A phenylalanine on a helix of the target, Protein takeout from Reduviidae, marked the binding site, which also took in a stretch rich in valine and leucine and several glutamates.

Target sequence: MSRADCYTLTICSLLFAVNIFTDETEASKLPKTWKICKKSDPNMNECLKEAVNMAVHELTQGGNPSLGVLSMDPLRMNTLSIKQGTGPVSINLDFTEIDVIGLKNFEVMNIRTDWKDMDIEGRVKSQLVLDGKYKIDGKVLVLPVTGEGHCRIIFDNIHTKAHKKLKETSKNGKRYYEVTGEEFEFDVDKVHLHFDNLFNGDKTLGDTTNAFINENWKEIFMELKPSISTIFGTLFKEISNRIFSKITVEELSPA

Starting minibinder, 63 residues: MIEFTKKVLRFFSRKMQEAIDKIENTDDPDKLIEYASELELHTDFYNQGLELLKEQIEEERRK

Folding the sequences together gives this model.
């Protein structure tokens, strides 16, 4: 091997490094496993239903760090607070270190798109468990409710209608979608609740209160529902925008 | 609201009956005191529920 061969290998290494970096800076952040749907497809809604189901399932398998999305099953929330100050349920309910479990069973049942008005509406089925630490203080009608400890809440058969409003934005000459609003309407067939250490461990009051909350879960849940809807609407709007800020309009929905 | 209050009255009525049954089925003086205290607690909530129901009915009548 001559000196020219050494010089040639050195130059190739430098060119290879430049090409690698150049290719990496132009690489799409769109996962190759995601299904892409054309706006011109007459079956766009069915295609998008399949695409969203596949994408969500993959995101529950450890998230996608390049899109800024952490694992969604379990979805760890460090804090979550619900306040209800009027009506038959008047409580402050604070969760810390809570896991939301079961998003891997998330199922999009249908999607409807309106590209003229930039609206997407979907119907979703899910089943979730909340598991973690709680602090509650307040009352339900005549019954005071107070405690701090561990809790587990099971939501059987959640039926959700989600509505996203979109716009297009431009950044560095590239077009991106932005979610400007997300509204959730949902119902649940059954809620099962258990709160440890109600009333500092008073057995009679604690057992009575857990029984009361479980028997009257629907009335309590209906009062808290608007706050829950707002929290999750904001959360999924933020997750959507982390993804949309990294993938262009042309990549997500080609003509 | 009135229907929810009625449901709550049924809940505490059942809790009262459970405590009454426990009282009937023991001769242990310490258990009798415990179960009587449970009955008093549930009765107090039941009475508070009755007062709330009366207030709700009067409020509806003023409309």
């Amino acid at each position: 091997m001559s000196r020219a061969d050494c010089y040639t290998l050195t130059i190739c290494s430098l060119l290879f490094a430049v090409n690698i970096f150049t290719d990496e800076t132009e690489a799409s952040k769109l996962p190759k496993t995601w299904k892409i749907c054309k706006k011109s497809d007459p079956n766009m809604n069915e295609c998008l239903k399949e695409a969203v189901n596949m994408a969500v399932h993959e995101l529950t398998q450890g998230g996608n760090p390049s899109l800024g999305v952490l694992s969604m099953d379990p979805l760890r929330m460090n804090t979550l607070s619900i306040k209800q100050g009027t009506g038959p349920v008047s409580i402050n309910l604070d969760f810390t270190e809570i896991d939301v479990i079961g998003l891997k069973n998330f199922e999009v049942m249908n999607i409807r798109t309106d590209w003229k008005d930039m609206d997407i509406e979907g119907r979703v089925k899910s089943q979730l468990v909340l598991d973690g630490k709680y602090k509650i203080d307040g009352k339900v009608l005549v019954l005071p409710v107070t405690g701090e400890g561990h809790c587990r809440i099971i939501f059987d058969n959640i039926h959700t209608k989600a509505h996203k409003k979109l716009k297009e934005t431009s950044k560095n000459g590239k077009r991106y979608y932005e979610v400007t609003g997300e509204e959730f309407e949902f119902d649940v067939d059954k809620v099962h609740l258990h709160f440890d250490n109600l009333f500092n461990g008073d057995k009679t009051l604690g057992d009575t209160t857990n029984a009361f909350i479980n028997e009257n879960w629907k009335e309590i849940f209906m009062e808290l529902k608007p706050s829950i809807s707002t929290i999750f609407g904001t959360l999924f709007k933020e997750i959507s925008n982390r993804i949309f800020s990294k993938i262009t309009v042309e990549e997500l929905s080609p003509a | 609201m009135i229907e929810f209050t009625k449901k709550v009255l049924r809940f505490f009525s059942r809790k009262m009956q459970e405590a009454i049954d426990k009282i009937e089925n023991t001769d242990d003086p310490d258990k009798l005191i415990e179960y009587a205290s449970e009955l008093e607690l549930h009765t107090d909530f039941y009475n508070q529920g009755l007062e709330l129901l009366k207030e709700q009915i009067e409020e509806e009548r003023r409309k």

All structures were modelled, so every effect on binding should be read as a prediction rather than a measurement. Two binder helices faced the site. Below, residues numbered up to 63 belong to the binder and higher numbers to the target. Each step began from the baseline, the best design at that point.

## Step 1: F4K+F45N

After F4K+F45N, predicted affinity was far lower. Binder F4 had rested against target P88, V140, L141, N216 and E219, and F45 against L143, P144 and L205. The variant could not be placed reliably. Polar groups probably suited these largely greasy patches poorly, though neither substitution could be blamed alone.

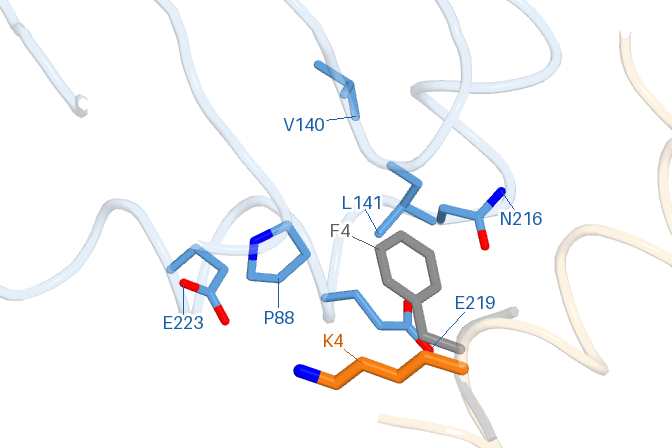
F4K near target P88, V140, L141 and E219, with the old side chain gray, the new one orange and target residues blue. Only one of the repeated predictions is pictured each time, with dashes for its possible hydrogen bonds; only those that persist from model to model count as bonds in the text.

## Step 2: F11M

Basically, F11M pushed predicted binding downward. On the first binder helix, F11 had covered target T208, A211, F212 and E215. Methionine kept all but T208, and binder K7 slipped off N216. A flexible chain seemed an incomplete substitute for the broad ring.

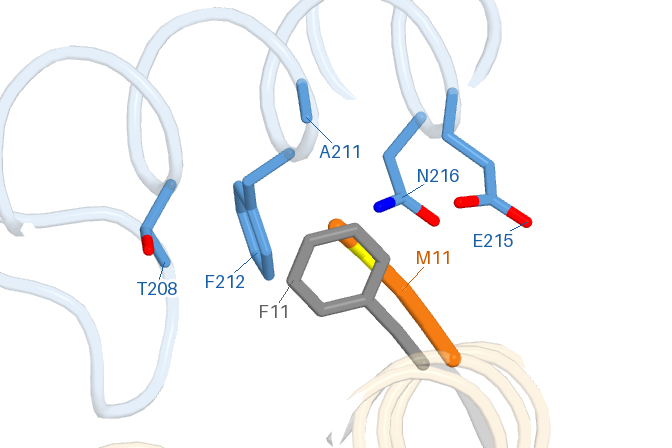
F11M beside target T208, A211, F212 and E215.

## Step 3: F11N

Carrying F11N, the modelled complex appeared far less stable than the baseline. Asparagine hydrogen-bonded to target N216 and binder K15 gained a salt bridge to E215, but the ring's packing vanished and K7 again left N216. The polar links apparently could not repay the lost hydrophobic burial.

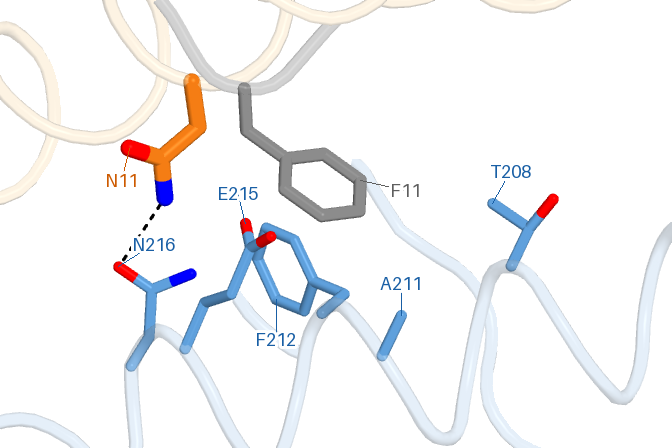
F11N beside target F212, E215 and N216.

## Step 4: F4W

Mutant F4W showed enhanced predicted binding and became the baseline. Tryptophan kept every partner of the phenylalanine, added target V89 and I220, and hydrogen-bonded to N216, although binder K7 lost its N216 contact. The larger indole probably filled this pocket better while offering its NH to the polar rim.

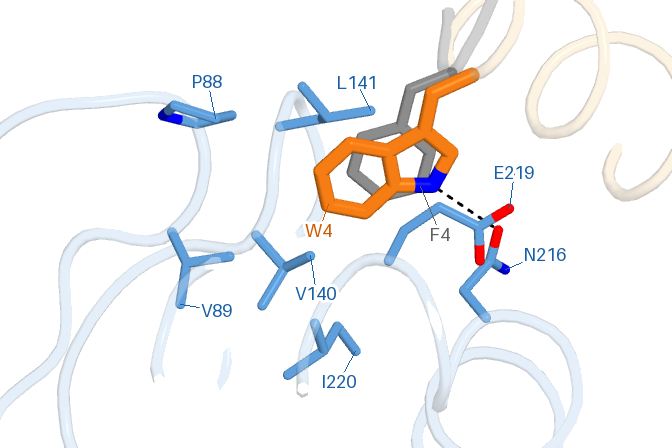
F4W among target P88, V89, V140, L141, N216 and I220.

## Step 5: F11I+F12V

F11I+F12V, when placed in the baseline, shifted predicted binding very unfavorably. Both binder rings had leaned on target F212, and without them no dependable bound arrangement emerged. Hydrophobicity alone seemed insufficient: these branched side chains are shorter and lack an aromatic face.

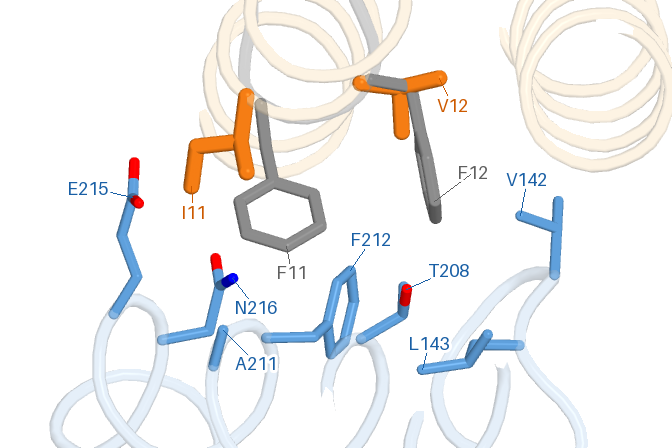
F11I+F12V laid onto the earlier design's pose, near target L143, T208 and F212.

## Step 6: F11E

With F11E made, recognition of the target was predicted to deteriorate sharply. The binder's position became uncertain. A carboxylate where the ring had met target A211, F212 and E215 would probably be costly to bury and repelled by that glutamate.

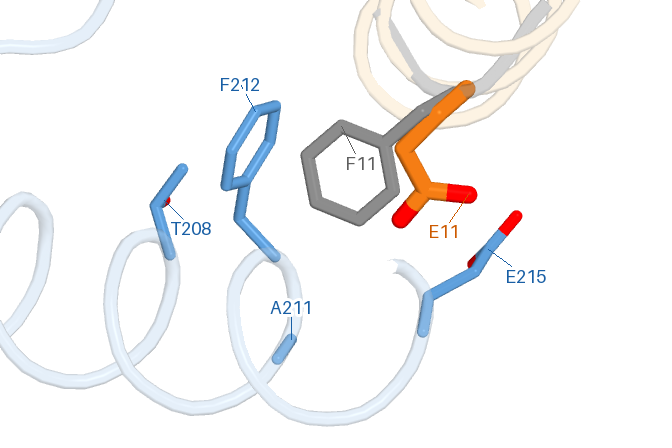
F11E laid onto the earlier design's pose, near target A211, F212 and E215.

## Step 7: K15P+F45A

After K15P+F45A, computed affinity was much lower. Binder K15 had only grazed target A211, whereas F45 had covered L143, P144 and L205. No trustworthy complex resulted. Proline may have disrupted the first helix, alanine may have left a gap under the second, or both.

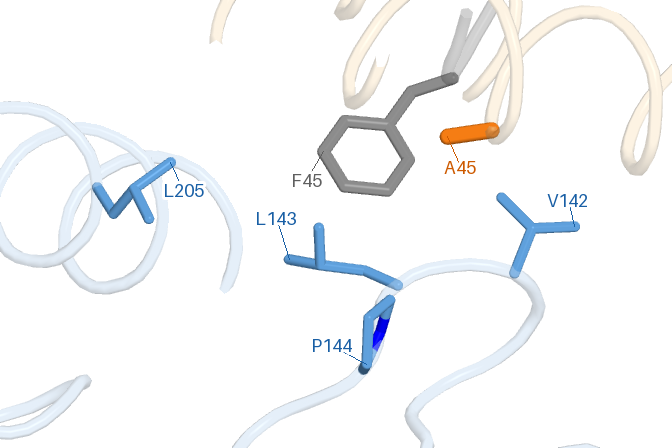
F45A facing target L143, P144 and L205.

## Step 8: E38M+F45V

E38M+F45V basically pushed modelled binding downward. On the second binder helix, methionine met target T204 just as glutamate had. Valine lost the ring's hold on P144 and L205 and merely brushed V142 and L143. That loss was the likelier cause, though it was not isolated.

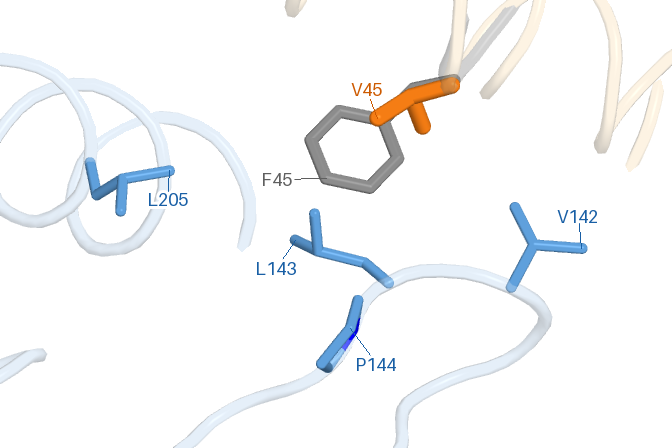
F45V facing target V142, L143, P144 and L205.

## Step 9: E38Y

Carrying E38Y, the predicted complex appeared less stable than the baseline. Tyrosine lay against target T204, as glutamate had, and its ring found no further partner. The contacts did not explain the decline.

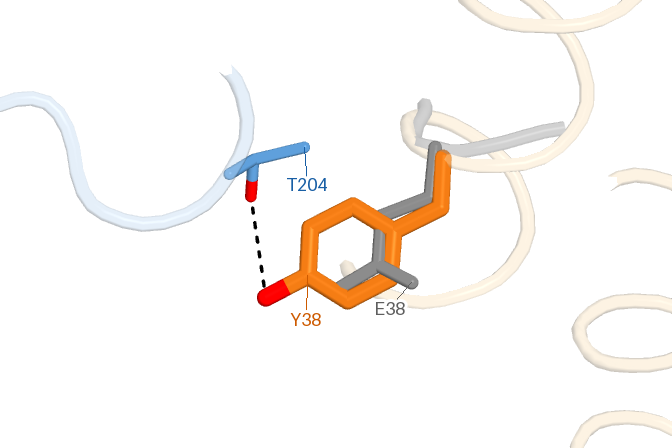
E38Y next to target T204.

## Step 10: T5W

Mutant T5W showed diminished computed binding. Binder T5 had scarcely reached target L141, while tryptophan pressed on both L141 and V142. Binder F12 gained V142, but L52 lost L141, suggesting that the new ring competed for surface the second helix already covered.

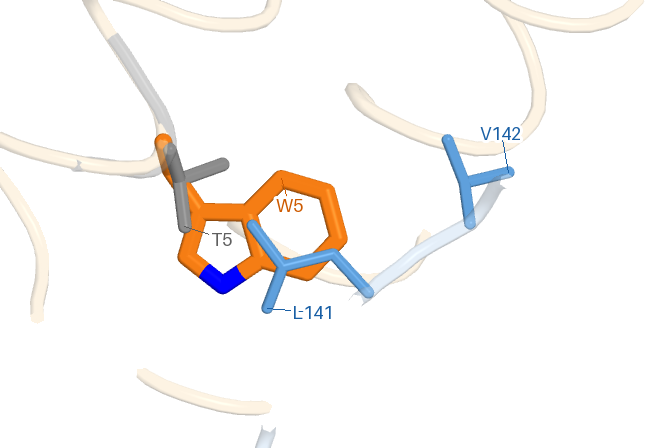
T5W next to target L141 and V142.

## Step 11: W4H+L41M

W4H+L41M, placed in the baseline, gave a large unfavorable shift in predicted binding. Binder W4 had occupied the pocket around target V89, L141 and I220, and L41 had touched L205. The variant found no convincing placement. Histidine can hydrogen-bond but offers much less nonpolar surface, a plausible cause that could not be separated from L41M.

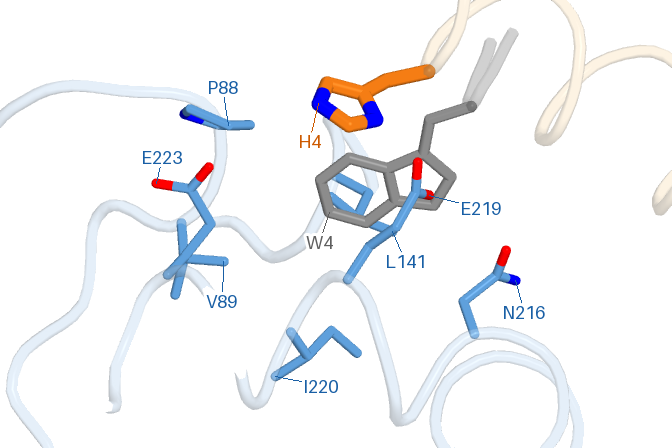
W4H among target P88, V89, L141, N216 and I220.

## Step 12: H42W

With H42W made, recognition was predicted to continue essentially unaltered, and the baseline kept histidine. Tryptophan extended the contact from target T208 to T204 and L205. Binder F12 also gained L143, K15 gained T208, and E38 hydrogen-bonded to T204. Why these additions brought no clear benefit was not evident.

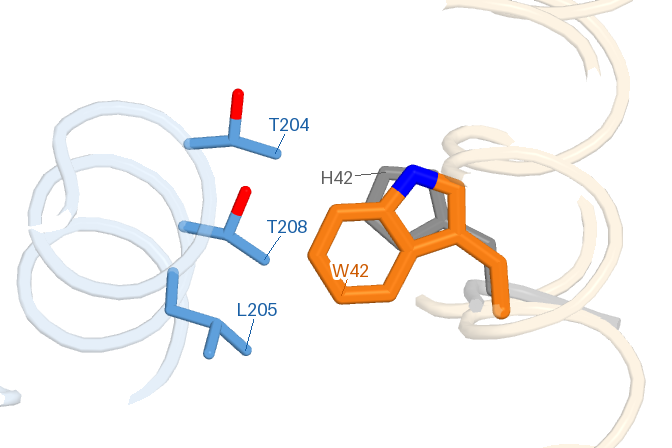
H42W against target T204, L205 and T208.

## Step 13: F12M+G49K

After F12M+G49K, expected affinity was far lower. Methionine gave up target F212 and only skimmed T208. Lysine hydrogen-bonded to the backbone of V142, which glycine had hardly touched, and binder L41 gained T204. Meanwhile W4 lost V89, V140 and its hydrogen bond to N216, so the pair may have shifted how the whole binder sat.

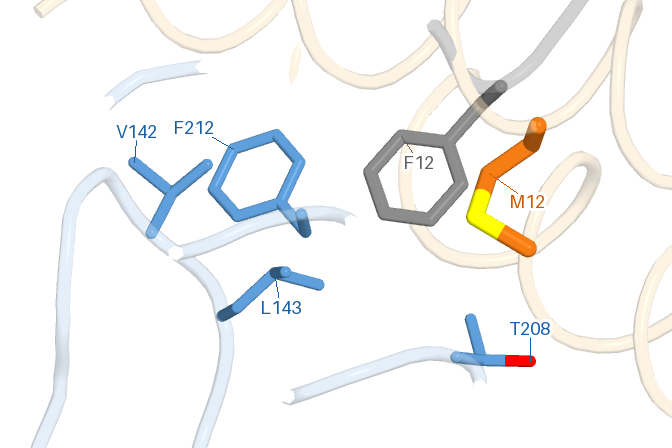
F12M near target L143, T208 and F212.

## Step 14: H42N+L52Q

Basically, H42N+L52Q drove predicted binding steeply downward. Asparagine kept only a trace of histidine's contact with target T208, and binder F11 lost that residue too. Glutamine still reached L141 and V142, but put an amide against nonpolar side chains that leucine probably matched better. Either substitution could have contributed.

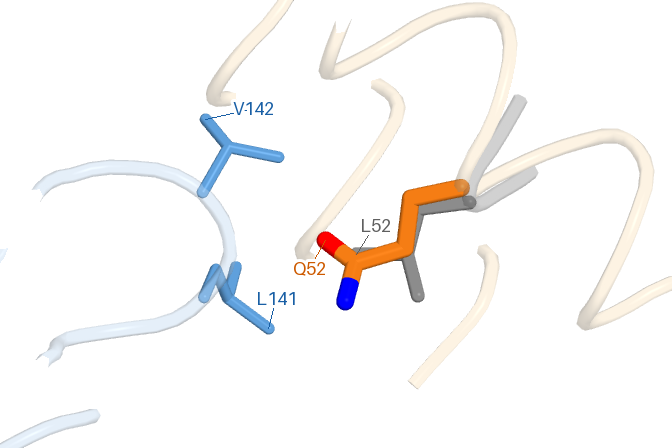
L52Q against target L141 and V142.

## Step 15: E38Q

Carrying E38Q, the modelled complex appeared about as stable as the baseline, which was retained. Both side chains rested on target T204. Since they are similar in shape, the negative charge seemed dispensable here.

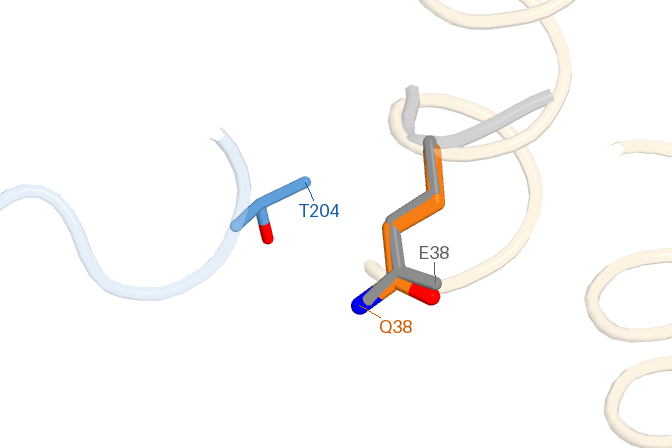
E38Q next to target T204.

## Step 16: K7E

Mutant K7E showed diminished predicted binding. Binder K7 had lain along target E215, hydrogen-bonded to its backbone and formed a salt bridge with E219. Glutamate held no lasting contact, consistent with repulsion from this acidic stretch of helix.

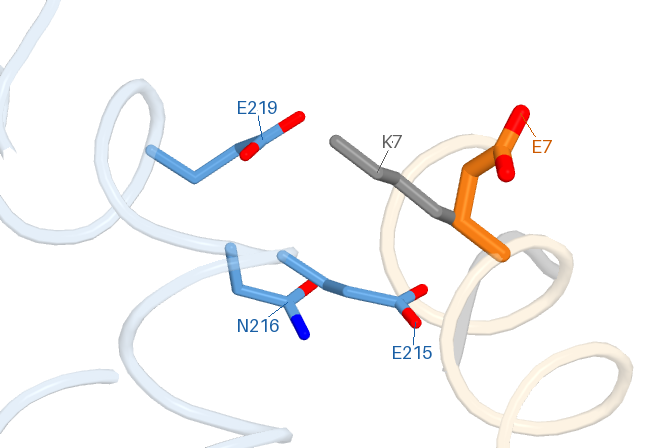
K7E opposite target E215, N216 and E219.

## Step 17: E38Q+L41F

E38Q+L41F, when placed in the baseline, shifted computed binding unfavorably. Glutamine added a hydrogen bond to target T204, phenylalanine met L205 as leucine had, and binder F45 gained V142. Because E38Q alone had been neutral, L41F was the probable liability, at least in this pairing, though the contacts showed no reason.

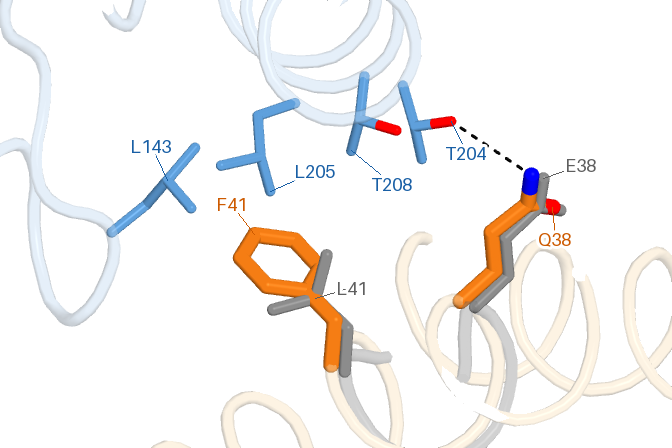
E38Q+L41F near target L143, T204, L205 and T208.

## Step 18: V8Y+Q48D

With V8Y+Q48D made, recognition was predicted to improve, and both substitutions entered the baseline. Just beforehand, binder V8 had contacted only target F212, whereas tyrosine spanned L141, V142 and F212. Aspartate kept glutamine's contact with V142. Binder K7 regained N216 and F12 added L143 and T208, while F11 lost T208. The tyrosine ring plausibly bridged two hydrophobic parts of the site, but neither substitution was tested alone.

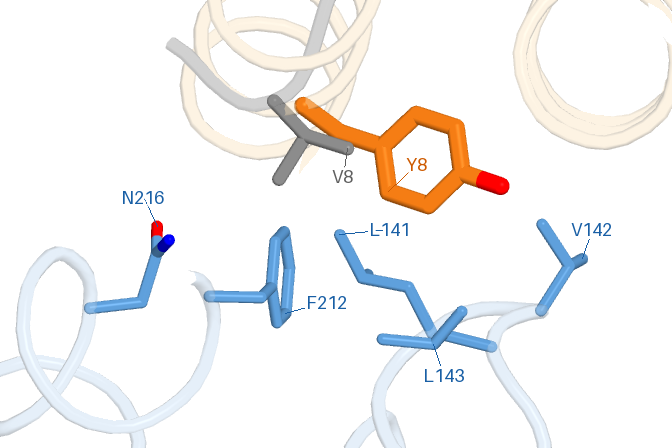
V8Y among target L141, V142 and F212.

## Final design

The best design carried F4W+V8Y+Q48D. It was predicted to bind far better than the start, with a confidently modelled interface.

Final sequence: MIEWTKKYLRFFSRKMQEAIDKIENTDDPDKLIEYASELELHTDFYNDGLELLKEQIEEERRK

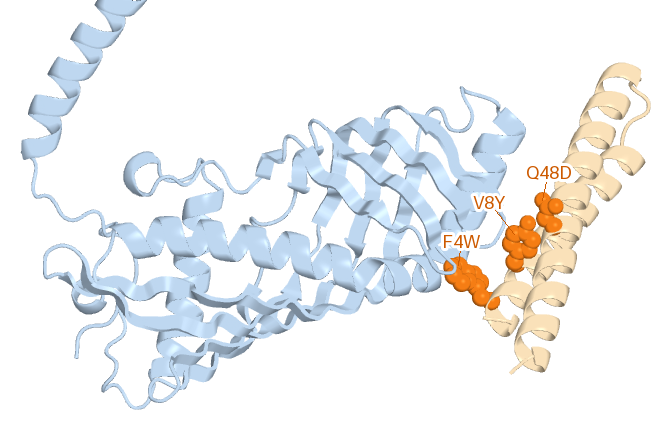
The whole final complex, with the target pale blue, the binder pale orange and the side chains changed by F4W+V8Y+Q48D as orange spheres.

The predictions favored an aromatic face on the first binder helix: tryptophan at 4 for the pocket around target V89, L141, N216 and I220, and phenylalanines at 11 and 12 against F212. Tyrosine at 8, introduced together with aspartate at 48, extended that face to V142. Alongside it, positively charged K7 paired with target E219, and R14, never varied, paired with E215.

On the second helix, the favored design kept F45 on target L143, P144 and L205, with leucines at 41 and 52 on L205 and on L141 and V142, respectively, although this evidence came from paired substitutions. Position 38 tolerated glutamine and 42 tolerated tryptophan, without gain.

The predictions argued against smaller or polar replacements for the interface rings, an acid at 7 or 11, and bulky aromatics at 5 or 38. Extra contacts alone did not reliably improve modelled binding.